# Minibinder variants against a bacterial GST N-terminal domain-containing protein

Target, a bacterial GST N-terminal domain-containing protein: MVLKLYDLAGAEDNIRFSPYCWRVKMALKHKGLEFEGIPWRYVEKEVIAFSKQIAVPVLVDDNKTIVDSWDIACYLESNYSQQPSLFGGKFAESEALFIKFWCETQIDPIIFKIVVLDVFEKLHEKDKDYFRKSREAKLGKTLEEFAQPNRDSVQALNQALQPLRKTLKFQPYLGGDEANFADYIIFASFMWIASISSTKILERDDSIYIWRERLLNSFDGYAYNAIKASDNL

Starting minibinder: MSEIQERVVEKAGTVSGFREFLESDDPEAAELRDALFAELEEAAAEGDGELLYDVVAEYGADSDDEAREGREIYDAVEERLQ

Modelled complex:
């Protein structure tokens, strides 16, 4: 029985940059679960209408549909409990929820300023008008006015990352000696950059750089090979 | 999408804006909302269950939270149609 994951794709099917989808893909790899990644584009709303979710990721496990990347991770933990634990227990799960909201409120908004024009350029042509209109409505300005792929945004991102940077000086992962879902939450935000943008974020001697390289090479280089296939390396 | 649906999407702008639109006491919003519900009721009577989804999905979501809000609005509107 093969799991199916609807996953946001760019102009080409192998351009996969969504941080929420990357959280789930790393969770599936961590659990050792085989899955079919189904490319989905923003305007293909009817394709996921069965889920009643308006965005990806959407996971299909036989006749079960699970939406929301956090709920998918919790589903995998409980339904595939004989596979390696994603969280490492209830206390760790509770702390991962804090990491999720820290990332989404303090990290991802800065990344969006850095990558938004790269995202737009790499979208399938049919998604470009939709993306511009919907995002400019939310932003109250043009994508070009909003975008800050510059040194100031990179400095702001690095400052916001200090809790992560400091933690990684004491242990190799947020999960301790091994990665858990909290690591995959933040790593997925770096995959958003790595998959779509050439902006340099980290120096090679940064504890975050070393941690990211370990995760890129995990699971037989799964994430690294995805970046290589999209020609962003 | 119909002219009414396009006006609703444009006026609301976002999933959160759509929630505010649905609850607004503004006379213009109320008139447009009534027109939207007339279309949704007609679609439901004809067995078109996807019209409401299409309207909500048009706003899109950049996060799990926005997507969840969209599902909650969908369910709330669907309940009102019944």
């Amino acid at each position: 029985m093969v799991l199916k994951l609807y996953d946001l794709a760019g102009a080409e099917d192998n351009i996969r940059f969504s941080p929420y989808c990357w959280r789930v893909k790393m969770a599936l790899k961590h659990k050792g679960l085989e899955f079919e990644g189904i490319p989905w584009r923003y305007v293909e709303k009817e394709v996921i209408a069965f889920s009643k979710q308006i965005a990806v990721p959407v996971l299909v496990d036989d006749n079960k549909t699970i939406v929301d990347s956090w709920d998918i991770a919790c589903y995998l933990e409980s339904n595939y409990s004989q596979q390696p634990s994603l969280f490492g227990g209830k206390f760790a799960e509770s702390e991962a929820l804090f990491i999720k909201f820290w990332c989404e409120t303090q990290i991802d908004p800065i990344i969006f300023k850095i990558v938004v024009l790269d995202v737009f350029e790499k979208l399938h042509e049919k998604d470009k008008d939709y993306f511009r209109k919907s995002r400019e409505a939310k932003l109250g300005k043009t994508l070009e006015e909003f975008a800050q792929p510059n040194r100031d945004s990179v400095q702001a991102l690095n400052q916001a990352l200090q809790p992560l940077r400091k933690t990684l000086k004491f242990q190799p992962y947020l999960g301790g000696d091994e990665a858990n879902f909290a690591d995959y939450i933040i790593f997925a935000s770096f995959m958003w950059i790595a998959s779509i943008s050439s902006t340099k974020i980290l120096e090679r001697d940064d504890s975050i750089y070393i941690w990211r390289e370990r995760l890129l090479n995990s699971f037989d280089g799964y994430a690294y090979n995805a970046i290589k296939a999209s020609d962003n390396l | 999408m119909s002219e009414i649906q396009e006006r609703v999407v444009e006026k609301a702008g976002t999933v959160s804006g759509f929630r505010e639109f649905l609850e607004s006491d503004d006379p213009e919003a109320a008139e447009l909302r009534d027109a939207l519900f007339a279309e949704l009721e007609e679609a439901a009577a004809e067995g078109d269950g996807e019209l409401l989804y299409d309207v909500v999905a048009e706003y899109g979501a950049d996060s799990d939270d926005e997507a969840r809000e969209g599902r909650e609005i969908y369910d709330a509107v669907e309940e009102r149609l019944q």

All structures and binding changes described here were predicted by computation, and none was measured.

## Y53E

The first variant replaced Y53, in binder helix 4, with glutamate. The tyrosine lay against target K45, A49, K52, Q53 and I54 and hydrogen-bonded to the backbone of K45 and Q53.

The modelled interface deteriorated, so the starting design remained the current lead. E53 only grazed target A49. Binder A67 gained contact with target Q53, but two backbone hydrogen bonds to target Y130 disappeared. Despite the nearby lysines, a negative charge apparently could not substitute for the ring's broad surface.

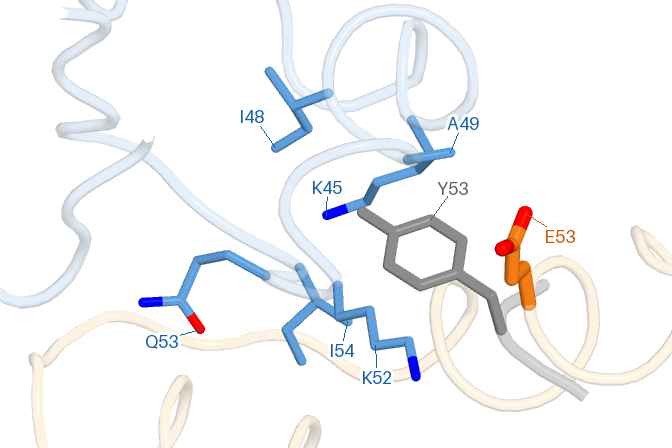
Y53E, with the old side chain in gray, the new one in orange and target K45, I48, A49, K52, Q53 and I54 in blue. Here and below, any dashes link polar atoms that lie close in one sampled model; only those that persist from model to model count as bonds in the text.

## A57L

Binder A57, also in helix 4, touched target K45 and I54, and its backbone hydrogen-bonded to K45. Replacing it with leucine was predicted to weaken binding.

L57 kept both neighbours, but binder positions 53 and 57 each lost their hydrogen bond to target K45. The larger side chain probably held the helix out of its close fit.

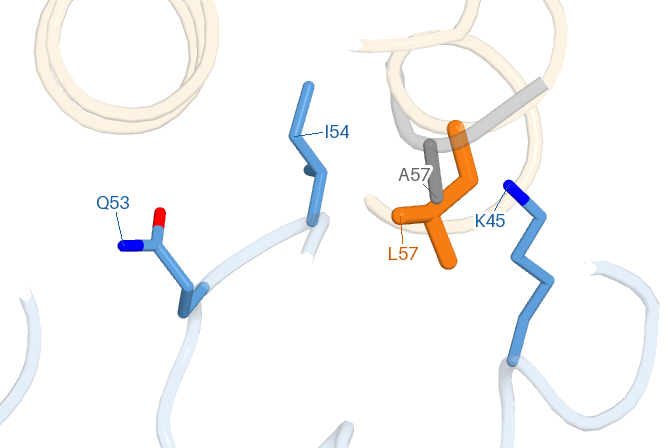
A57L beside target K45, Q53 and I54.

## S63V

S63, in the binder loop before helix 5, rested against target Y20. Valine here was predicted to be severely damaging.

The variant could not be placed reliably on the target, leaving no contacts to interpret. One possibility is that the loop needed the serine hydroxyl, since such groups often stabilize the start of a helix.

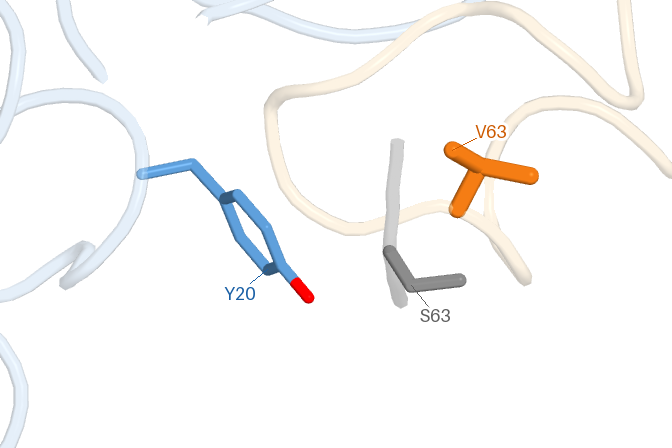
S63V laid onto the earlier design's pose, next to target Y20.

## R71Y

R71 reached from binder helix 5 across target K52, Q53 and V67 and hydrogen-bonded to Q53. Its replacement with tyrosine was expected to hurt.

No dependable bound arrangement emerged. A rigid ring may have been unable to reproduce the flexible reach and polar tip of arginine.

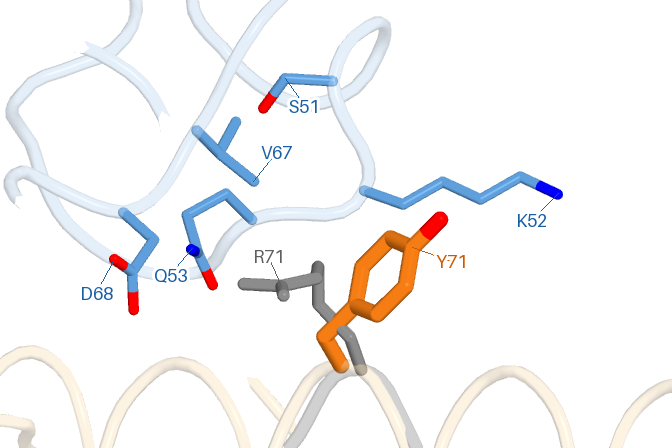
R71Y with target S51, K52, Q53, V67 and D68.

## G49A and D65E

This variant changed binder G49, a loop residue without stable target contact, and D65, which sat in helix 5 near the similarly charged target E104. The pair was predicted to be tolerated, with binding about unchanged, and was not carried forward.

Neither new residue engaged the target steadily. The close approach of negative charges disappeared, but so did the backbone hydrogen bond from binder E58 to target Y130, and these effects may have cancelled.

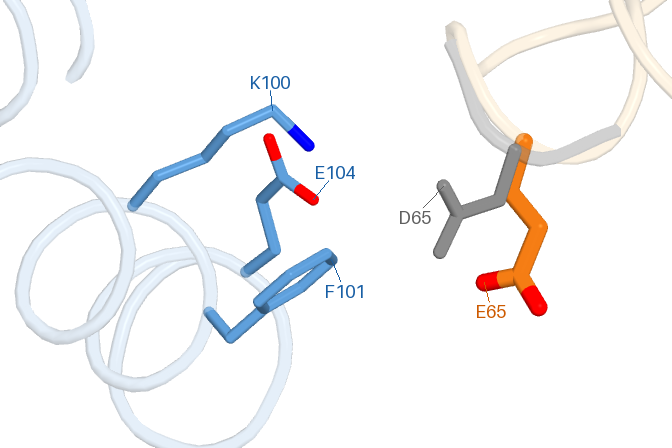
D65E near target K100, F101 and E104.

## Y53V

Valine replaced binder Y53, whose ring spanned target residues between K45 and I54. This was predicted to diminish binding.

V53 merely brushed target K45, and binder E58 lost its bond to target Y130. Hydrophobic character alone seemed insufficient without the tyrosine's length and hydrogen bonding.

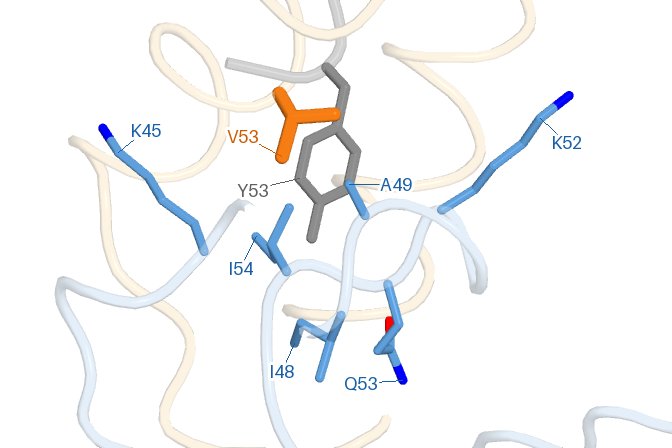
Y53V facing target K45, I48, A49, K52, Q53 and I54.

## A57N

Binder A57, tucked against target K45 and I54, became asparagine. The modelled interface deteriorated.

N57 still touched both residues, but its backbone bonded to target Y130 instead of K45. Binder E58 lost its own bond to Y130, and binder D62 no longer packed against target R135. As with leucine, extra bulk probably disturbed a tight fit.

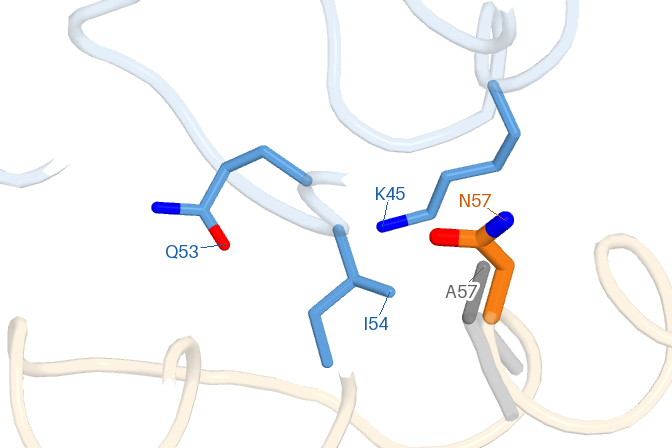
A57N alongside target K45, Q53 and I54.

## S63T

Threonine replaced binder S63, the loop residue lying against target Y20. The replacement was predicted to strengthen binding, and this variant became the current lead.

T63 retained the Y20 contact, while binder G60 lost its backbone bond to target Y130, so the contacts alone did not explain the gain. Threonine resembles valine in shape but keeps a hydroxyl, suggesting that an extra methyl was useful provided the polar group stayed.

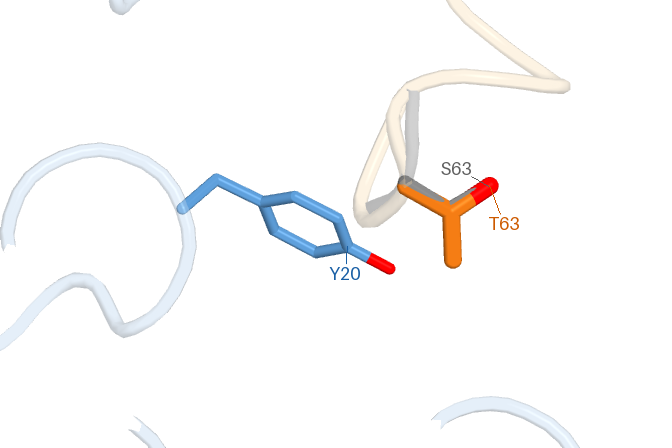
S63T next to target Y20.

## G60D and A67G

Two binder residues changed together: loop residue G60, which skimmed target Y130, S134, R135 and K138, and helix 5 residue A67, which touched target Q53. The combination was predicted to diminish binding sharply.

D60 contacted target I54, hydrogen-bonded to Y130 and formed a salt bridge with R135, while G67 scarcely reached target Q53 and A55. However, the binder shifted. Its D65 and E66 met target Y20, E66 approached the negative target D68, and contacts with target K45, K52 and K138 were lost. Attractive local contacts apparently came at the expense of the wider fit, though neither replacement could be blamed separately.

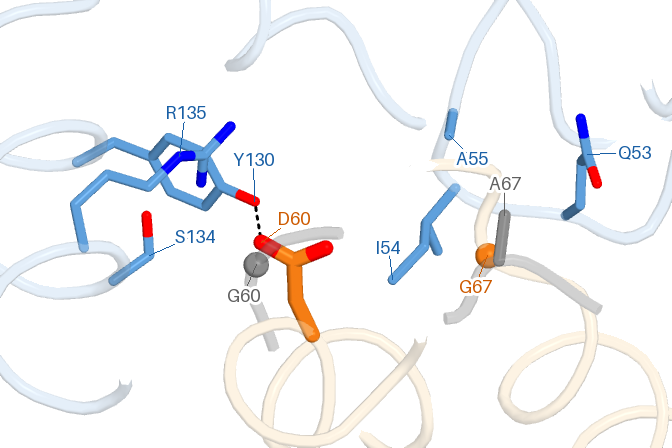
G60D and A67G with target Q53, I54, A55, Y130, S134 and R135.

## Y59F

Binder loop residue Y59 hydrogen-bonded to target Y130 through its backbone. With phenylalanine in its place, the modelled interface improved, and Y59F joined S63T in the current lead.

F59 made the same backbone bond. The contacts offered no explanation, although removing the hydroxyl might have helped the loop settle within the binder.

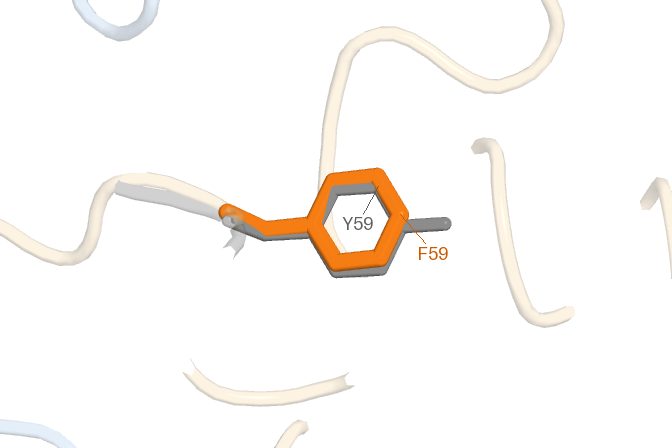
Y59F, with no target residue close enough to be drawn.

## Y53V again

Valine was now tried in the updated lead, where binder Y53 still covered the same patch and bonded to the backbone of target K45 and Q53. It was expected to hurt greatly.

V53 had no lasting target contact, and the backbone bonds of binder A57, E58 and F59 to target K45 or Y130 vanished. The tyrosine probably helped position that whole segment.

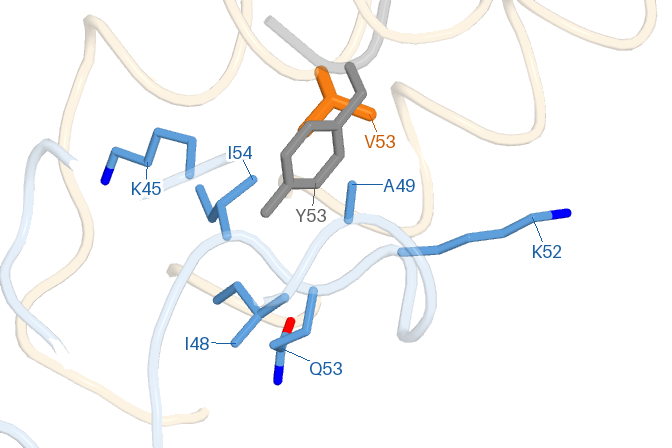
Y53V shown with target K45, I48, A49, K52, Q53 and I54.

## Y74F

Y74, in binder helix 5, leaned on target K52. Phenylalanine left predicted binding essentially unchanged, and the current lead kept tyrosine.

F74 preserved the contact, which suggested that the hydroxyl contributed little.

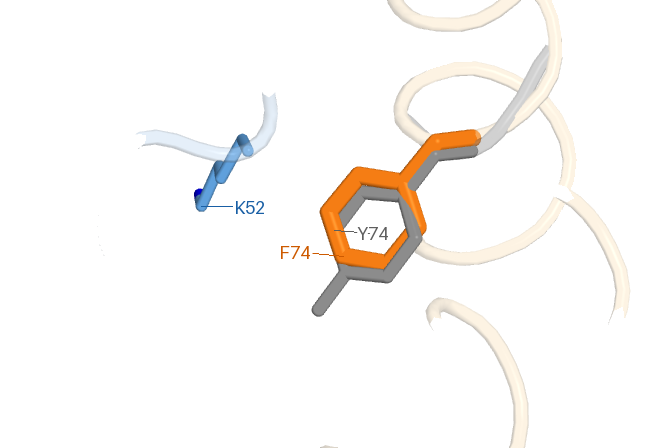
Y74F beside target K52.

## Y53Q

Glutamine took the place of binder Y53, with its extensive packing and two hydrogen bonds to the target backbone. The modelled interface deteriorated substantially.

The glutamine touched target A49 and K52 and retained the bond to target Q53, while binder E50 gained contact with A49. Yet position 53 no longer engaged target K45 or I54, and binder residues 57 to 59 again lost backbone bonds. Reproducing part of the tyrosine's hydrogen bonding appeared inadequate without its ring.

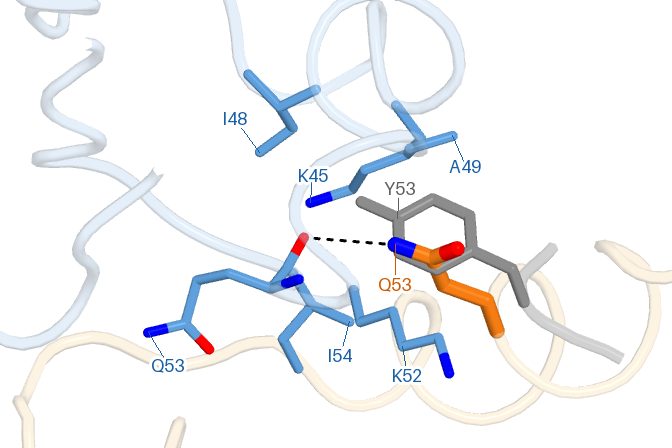
Y53Q among target K45, I48, A49, K52, Q53 and I54.

## A57S and Y74Q

This variant paired replacements at binder A57, which touched target K45 and I54 and made backbone bonds to K45 and Y130, and binder Y74, which lay against target K52. Together they were predicted to boost binding, and both entered the current lead.

S57 preserved the alanine's contacts, probably because serine is also small. Q74 stayed against target K52 and added a hydrogen bond to its backbone. That bond was a plausible contributor, but neither replacement was tested alone.

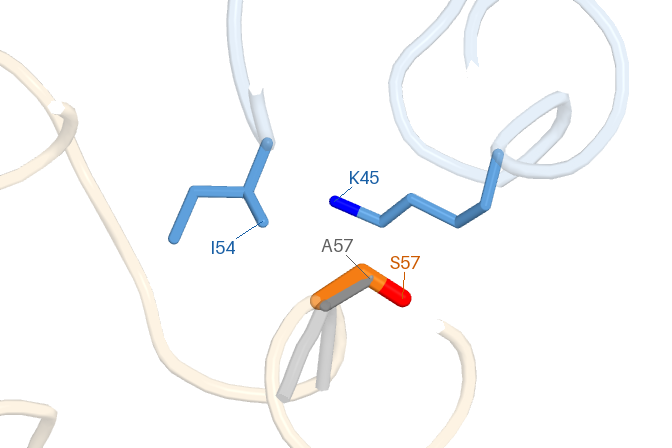
A57S with target K45 and I54.

## D64Y and Q74D

Tyrosine replaced binder D64, and aspartate replaced binder Q74, both in helix 5. D64 had touched target Y20, D68 and S69 and hydrogen-bonded to S69, despite the nearby negative charges of target D68 and E104. Q74 had bonded to the backbone of target K52. The pair was predicted to be highly damaging and was dropped.

The binder's placement became too uncertain to assign contacts. Tyrosine may have disrupted the fit around target S69, or aspartate may have been too short to reach the K52 backbone; the effects could not be separated.

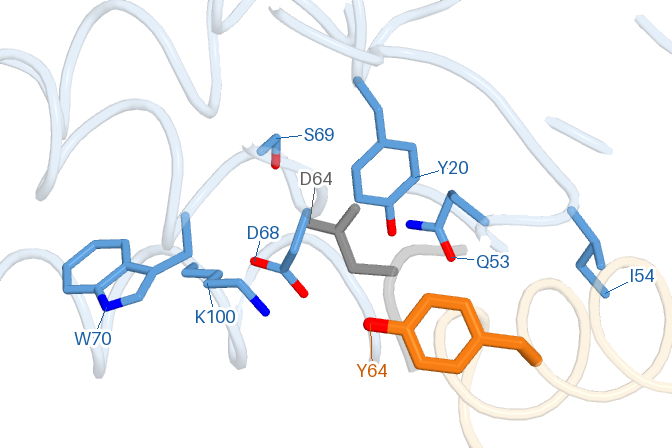
D64Y laid onto the earlier design's pose, with target residues including Y20, D68, S69 and W70.

## Final design

The best design carried A57S, Y59F, S63T and Y74Q. It was predicted to bind far better than the start, with a confidently modelled interface.

Final sequence: MSEIQERVVEKAGTVSGFREFLESDDPEAAELRDALFAELEEAAAEGDGELLYDVVSEFGADTDDEAREGREIQDAVEERLQ

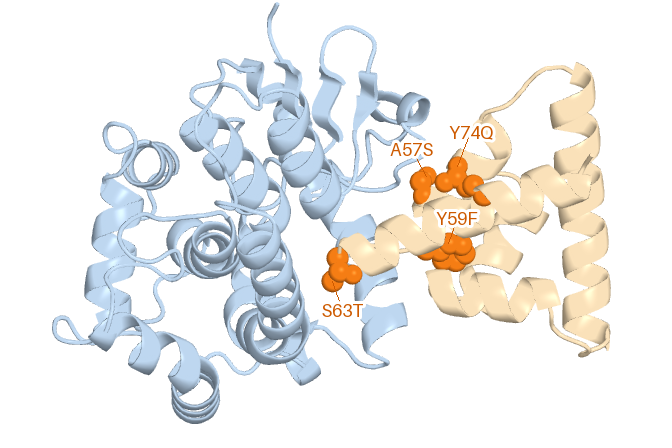
The whole final complex, with the target in pale blue, the binder in pale orange and side chains that differ from the start as orange spheres.

## What the predictions favored

The clearest preference was for tyrosine at binder position 53, covering the target patch between K45 and I54 and bonding to its backbone. Position 57 suited a small residue, alanine or serine, beside backbone bonds to target K45 and Y130. In the following loop, the predictions favored phenylalanine at 59 and threonine at 63, the latter against target Y20.

Along binder helix 5, arginine was preferred to tyrosine at 71. Position 74 accepted an aromatic ring against target K52, although glutamine, together with S57, fared best. The best design also retained D64 against target S69, and its acidic D62, E66, D75 and E78 formed salt bridges with target R135, K138 or K52, though these were not individually tested.

The predictions argued against shorter, nonaromatic residues at binder position 53, larger ones at 57 and valine at 63, as well as the pairs G60D with A67G and D64Y with Q74D. Overall, they favored modest replacements that preserved the binder's placement and most of its backbone hydrogen bonds.